Student: The target is the bacterial toxin HigB-2: MLTFIELQGFSKRRQVLLQDDEFRAFQEILINDPEAGDTISGTGGFRKIRWSRPGMGKRGGVRVIYYNVTKKGRIYLAPIYPKNEQDELNQEQKKMLRQVADLIN

The starting design is a 93-residue minibinder: MEFTVEEAIEILYEVEEEYFGEEGSLPFLKKNIKNYKRKGNDLVDKDGKEISLYAILIEFAFLLGQKKEYSDIPVKTLFKAIKKIVDILEELK

Backbone model:
């Protein structure tokens, strides 16, 4: 059984950024393949899924960062954000997320 | 450069207020901690809903990595700060 770990801040932002059916479709992708997202190099296994919002054109992309702990059947849903806020993680974010991955494992 | 757990706590509240205001995890915990029991690094309510301290740590790692003055805080120190915040909130309920 796969458990999605979702924080209050994530929940509020995803409700603004994604319709409920879009979020459900995102969850189904990860249920079928927890490794569907692209690996973010330097983070110890964090992944990013890109999502295009209807009606927003090419500028409407949304990013969801997540970490799959296969041993426990848990996916940690990390920040969700629009592409125009941040396109790629900076090196300091990657370094800190790597340290988190090390703590979780 | 050293950060104490107490300094990290102050930074976590500052950054969370700046980014989420009252909608973040720490204000939520302050209002709702009495409804949760601690199970290791998780908080679990009567319905089985979970708040993971690791998930809170991930969120702050993302936010603090955007701020150069705070990106040098060791993640272990941040995690200790998060656990201390939960301890304090549990004492106040």
């Amino acid at each position: 059984m796969l458990t999605f770990i979702e924080l209050q801040g994530f929940s509020k932002r995803r409700q603004v950024l994604l319709q409920d059916d879009e979020f459900r479709a995102f969850q189904e992708i990860l249920i079928n393949d927890p490794e569907a997202g692209d690996t973010i190099s330097g983070t110890g296994g964090f992944r990013k899924i890109r999502w295009s919002r209807p009606g927003m054109g090419k500028r409407g992309g949304v990013r969801v960062i997540y970490y799959n702990v296969t041993k426990k059947g848990r996916i940690y849903l990390a920040p969700i954000y629009p592409k125009n806020e941040q396109d790629e993680l900076n090196q300091e974010q990657k370094k800190m997320l790597r340290q988190v991955a090390d703590l979780i494992n | 450069m050293e950060f104490t757990v107490e300094e990290a706590i102050e930074i976590l509240y500052e950054v969370e207020e700046e980014y989420f205001g009252e909608e973040g995890s720490l204000p939520f915990l302050k209002k709702n901690i009495k409804n949760y029991k601690r199970k290791g690094n998780d908080l679990v309510d009567k319905d089985g809903k979970e708040i993971s301290l690791y998930a809170i740590l991930i969120e702050f790692a993302f936010l603090l990595g955007q701020k150069k003055e705070y990106s040098d805080i060791p993640v272990k120190t941040l995690f200790k700060a998060i656990k201390k915040i939960v301890d304090i909130l549990e004492e106040l309920k």

Where do they meet?

Tutor: The binder's third helix lies along a largely hydrophobic surface that includes target L7, F46, Y76 and P79. Its fourth helix joins it against target M96, V100 and L103, while binder D42 and E50 form salt bridges with target R74. All structures and binding changes here come from computer prediction, with nothing measured at the bench.

Student: Taking the starting design as the reference, does V75I help, hurt or make no difference?

Tutor: It is predicted to be neutral. Isoleucine in the fourth helix rests against target M96, Q99 and V100 just as valine does, and keeps the backbone hydrogen bond to Q99. There seems to be room for the extra carbon, but no reward.

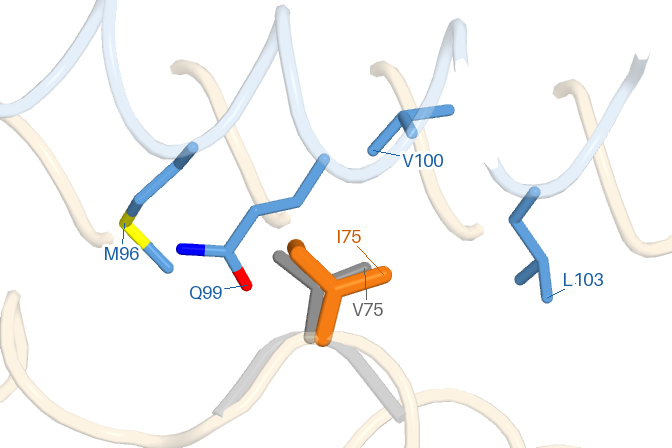
V75I beside target M96, Q99, V100 and L103, with the old side chain gray, the new one orange and target residues blue. In every panel, a dashed line is a polar contact in that particular model; the text counts only contacts that most of the models share.

Student: Should P74H go into affinity maturation?

Tutor: It is optional, since modelled binding seems unaffected. Proline and histidine both only graze target Q99 from this loop, so the position probably contributes little. The reference keeps proline.

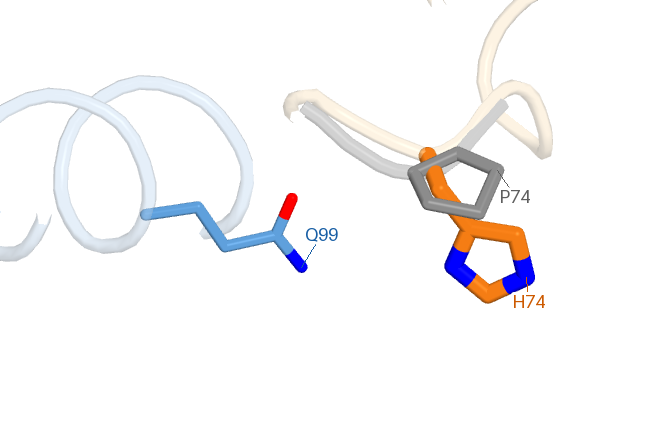
P74H near target Q99.

Student: Would F28N make the binder better?

Tutor: Probably not; the prediction looks unchanged. Phenylalanine in the second helix leans on target Q8, which asparagine hardly reaches. Elsewhere, binder E23 gains a salt bridge with target K12, and binder S52 leaves target Y76. Either these shifts cancel or the ring matters little.

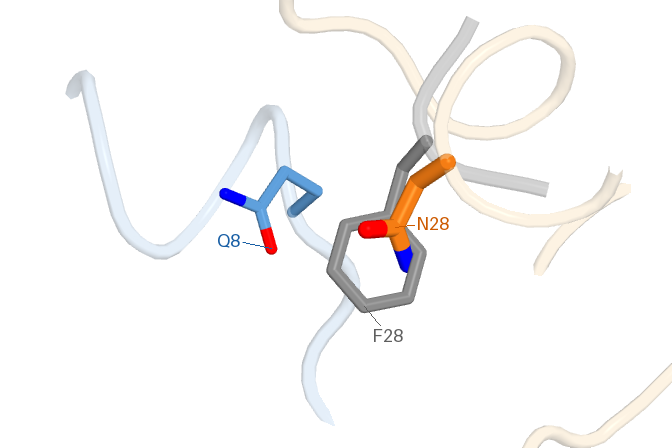
F28N near target Q8.

Student: Would you expect A61F+F79A to loosen the binder's hold?

Tutor: Yes, the modelled hold loosens. In the third helix, A61 touches target M96, while phenylalanine also reaches L89, Q93 and L97. In the fourth, F79A gives up most of the contact with target L103. Crowding at one site or lost packing at the other could be responsible, and this mutant cannot separate them.

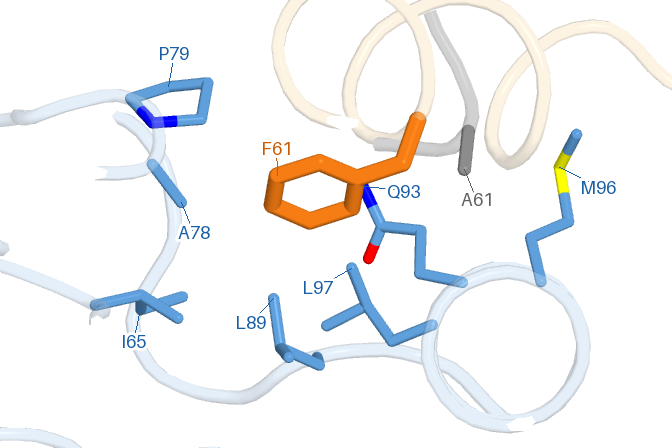
A61F among target residues including L89, Q93, M96 and L97.

Student: Which way does affinity move with S52R+I58E?

Tutor: Sharply downward in the prediction. In the reference, binder S52 sits on a strand against target Y76, and I58 in the third helix nestles among target F46, Y76, A78 and V100. The mutant cannot be placed reliably, so its contacts are unknown. Burying a charged glutamate there is plausibly costly, though the bulky arginine may contribute.

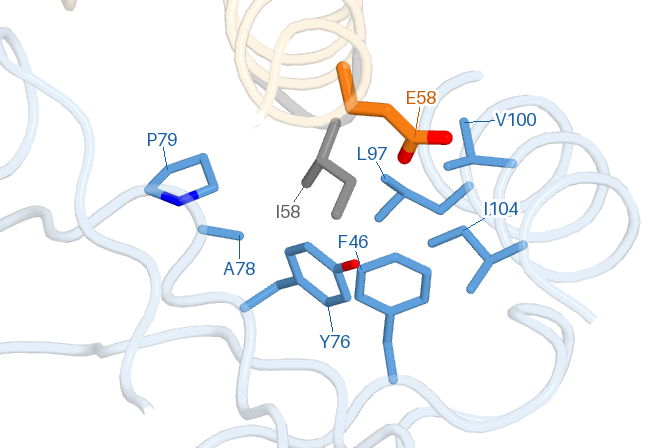
I58E, laid onto the reference's pose, with target residues including F46, Y76, A78 and V100.

Student: How would you rate I56L: helpful, harmful or neutral?

Tutor: Helpful for predicted binding, and this mutant becomes the reference. Both side chains meet target L7 from the third helix. Elsewhere, binder Y19 gains contact with target E85, and binder I58 trades target V100 for I104. Leucine branches farther from the backbone and generally suits helices better, so it may let this one settle more favorably.

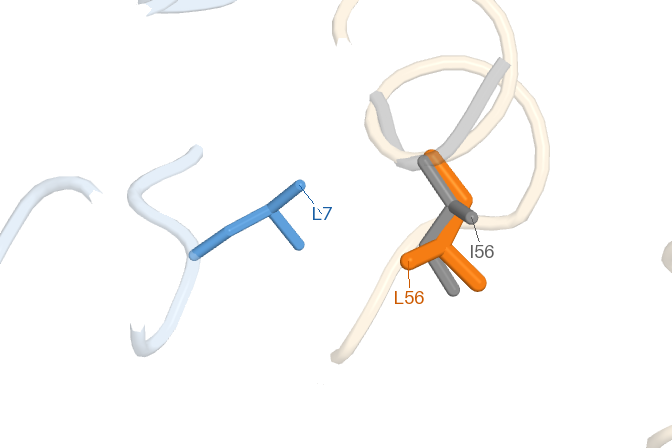
I56L beside target L7.

Student: Does L57F+S71N belong in a maturation round?

Tutor: No, it seems to undermine computed binding. L57 in the third helix touches target V100, and phenylalanine adds L103, while loop position 71 meets target E92 either way. However, binder V75 loses its packing against target M96 and V100 and its backbone hydrogen bond to Q99. The ring may push the fourth helix aside, but neither substitution is isolated.

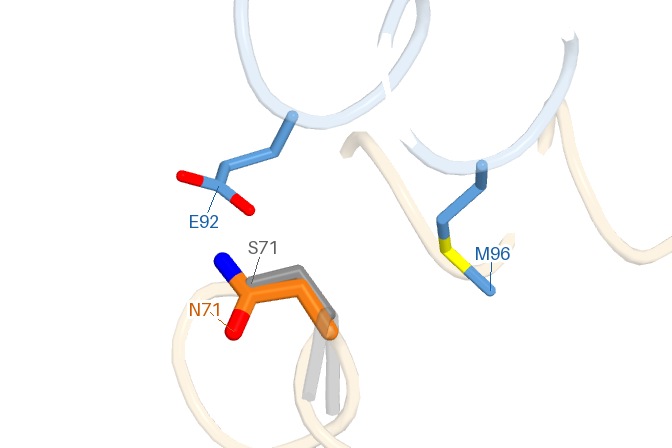
S71N near target E92 and M96.

Student: Would F28Y improve the binder?

Tutor: Probably not; predicted binding looks the same. Tyrosine lies against target Q8 as phenylalanine does, with no evident benefit from its hydroxyl. Together with F28N, this suggests a tolerant position.

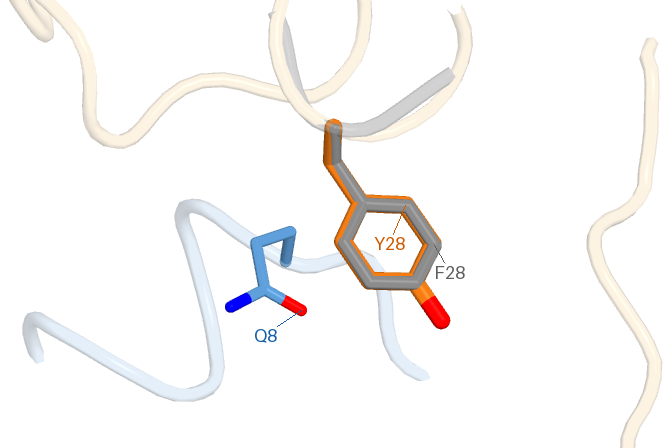
F28Y beside target Q8.

Student: Would A55L loosen its grip on the target?

Tutor: No, the grip is expected to stay as it is. In the reference, this third-helix alanine touches target L7 and Y76, and leucine extends to I5 and E6 as well. Binder S52 gains a hydrogen bond to target Y76, while binder I58 loses target I104. Touching more residues need not improve a design, and alanine stays.

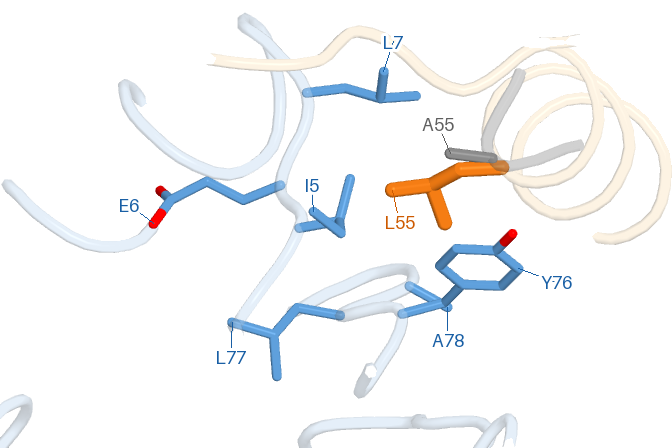
A55L with target residues including I5, E6, L7 and Y76.

Student: In which direction does Y19Q+F62W take affinity?

Tutor: Downward, as modelled. Y19 in the first helix lies against target R13 and E85 and hydrogen-bonds to both, whereas glutamine finds no lasting partner. F62 in the third helix fits among target I65, P79, Y81 and L89. Tryptophan retains only P79 of those, along with the backbone hydrogen bond to target Q93, so it may be too large. Either loss could explain the decline.

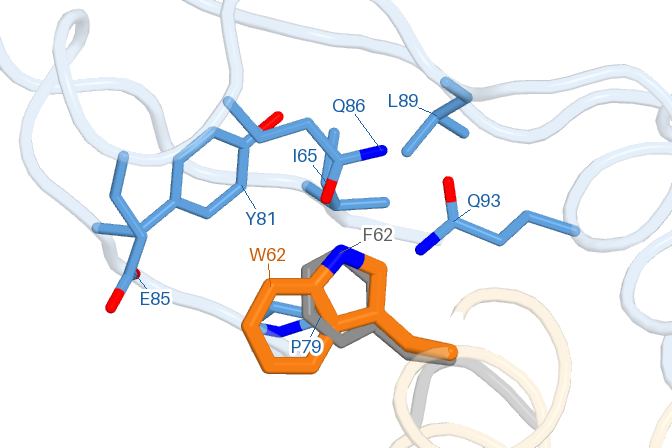
F62W with target residues including I65, P79, Y81 and L89.

Student: Does E50I+I73M help, hurt or leave things level?

Tutor: It is predicted to help, and both substitutions join I56L in the reference. Strand position 50 exchanges a salt bridge with target R74 for hydrophobic contact with target I5, while binder D42 still pairs with R74. Loop residue 73 only brushes target M96, before and after. Isoleucine suits both a strand and a nonpolar neighbor, which offers an explanation, but the credit belongs to the pair.

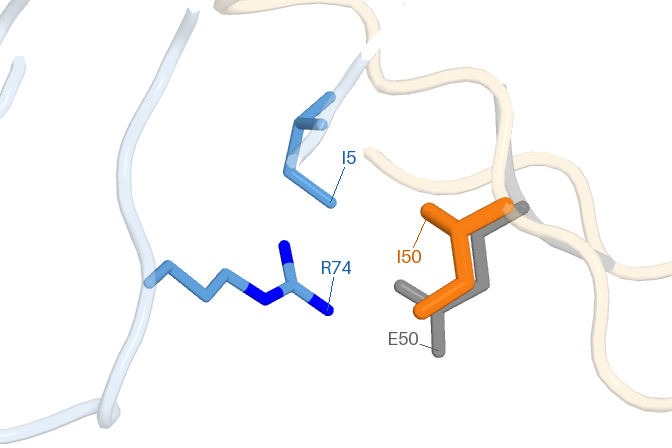
E50I near target I5 and R74.

Student: Should L56I be included in affinity maturation on this background?

Tutor: No, it seems to undermine predicted binding severely. Isoleucine still meets target L7, but binder Y19 loses its packing against target R13 and its hydrogen bond to E85, and binder Y54 loses target L103. As with I56L, the shape of this side chain appears to affect how the wider interface sits.

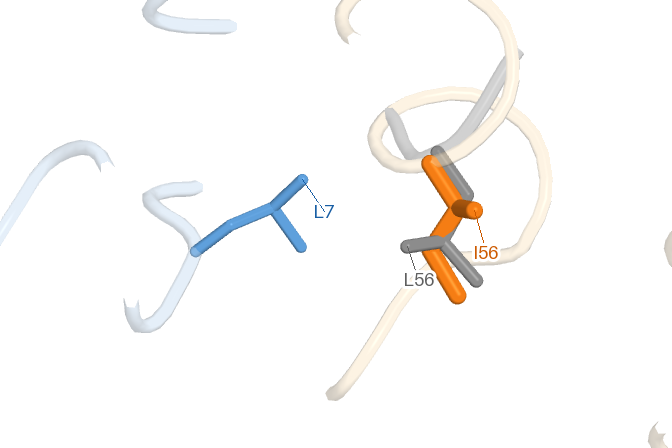
L56I beside target L7.

Student: Would Y54H give a better binder?

Tutor: Probably not; it looks unchanged in the prediction. Histidine in the third helix keeps tyrosine's contacts with target Y76 and I104 but drops L103, while binder A55 regains target Y76. The smaller ring seems adequate, though the reference retains tyrosine.

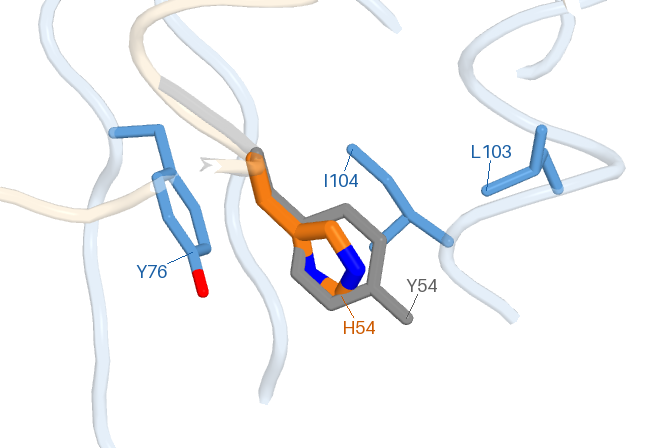
Y54H with target Y76, L103 and I104.

Student: Do you expect I58F to weaken the hold?

Tutor: Yes, the computed hold weakens. Phenylalanine keeps target F46, Y76 and A78, loses I104, and reaches I65, Y66 and L97. Meanwhile, binder F79 comes away from target L103. The ring suits these hydrophobic surroundings chemically, but its bulk may disturb neighboring packing.

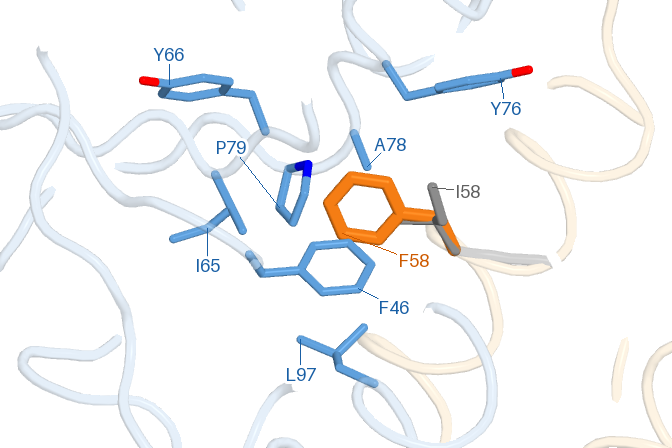
I58F among target residues including F46, I65, Y76 and L97.

Student: Where does affinity go with I50N+F62M?

Tutor: Far downward, by prediction. Asparagine scarcely reaches target I5, where isoleucine sits snugly. Methionine keeps target P79 and the backbone hydrogen bond to Q93 and adds L97, but loses the ring's contacts with I65, Y81 and L89. Hydrophobic packing thins at both sites, so the blame cannot be apportioned.

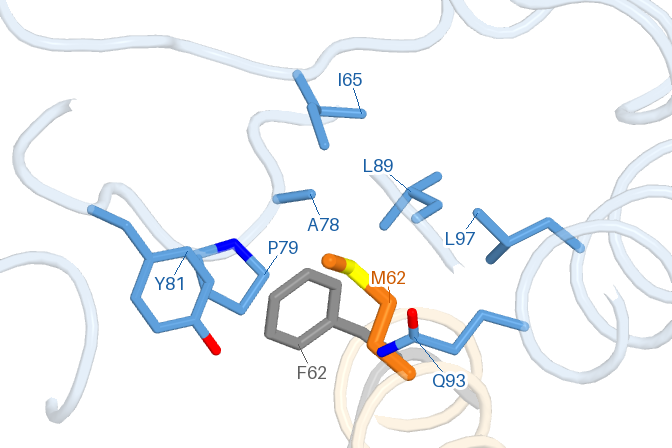
F62M with target residues including I65, P79, Y81, L89 and L97.

Student: How does A61F rate by itself: helpful, harmful or neutral?

Tutor: Harmful to modelled binding. Phenylalanine adds target Q93 and L97 to alanine's contact with M96, yet binder Y19 loses its hydrogen bonds to target R13 and E85. A large side chain here may shift the whole binder. That fits A61F+F79A too, although the effect of F79A alone remains unknown.

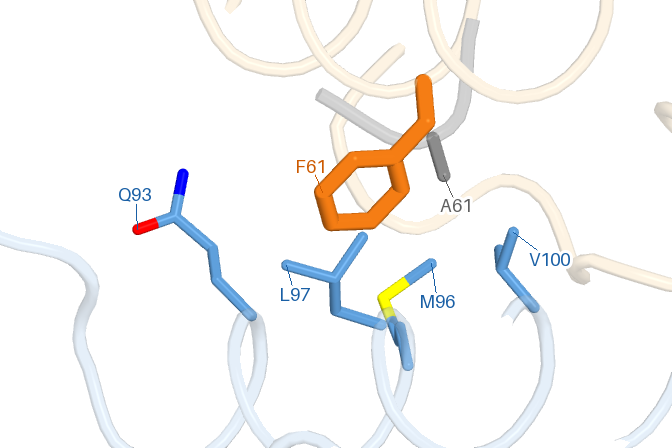
A61F beside target Q93, M96, L97 and V100.

Student: Which design ranks best overall?

Tutor: The one carrying E50I+I56L+I73M. It is predicted to bind far better than the start, with a confidently modelled interface. Its sequence is: MEFTVEEAIEILYEVEEEYFGEEGSLPFLKKNIKNYKRKGNDLVDKDGKIISLYALLIEFAFLLGQKKEYSDMPVKTLFKAIKKIVDILEELK

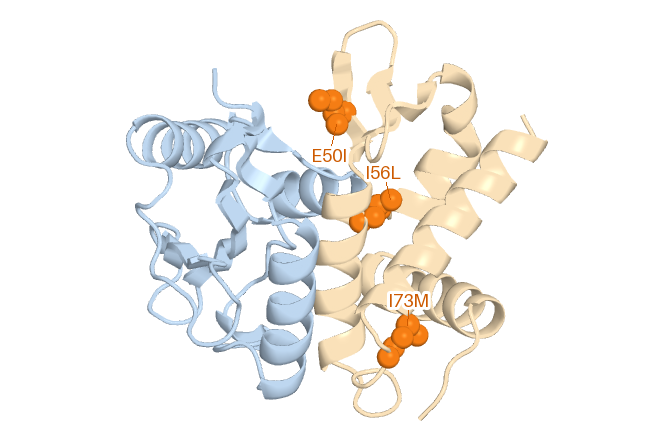
The whole final complex, with the target pale blue, the binder pale orange and the side chains that differ from the start as orange spheres.

Student: So what does HigB-2 want from a binder?

Tutor: The predictions favor a central helix with closely fitted hydrophobic side chains. That means leucine at 56 against target L7, isoleucine at 58 against target F46, Y76 and A78, and a small alanine at 61 beside target M96. On evidence from paired substitutions, they also favor phenylalanine at 62 among target I65, P79, Y81 and L89, tyrosine at 19 bonding to target R13 and E85, and isoleucine at 50 against target I5, accompanied by methionine at 73.

Binder positions 28, 54, 55, 74 and 75 tolerate the substitutions tried without benefiting. The predictions argue against isoleucine at 56, phenylalanine at 58 or 61, and the charged pair S52R+I58E. On this surface, they favor side chains that fit over larger ones that simply reach more of the target.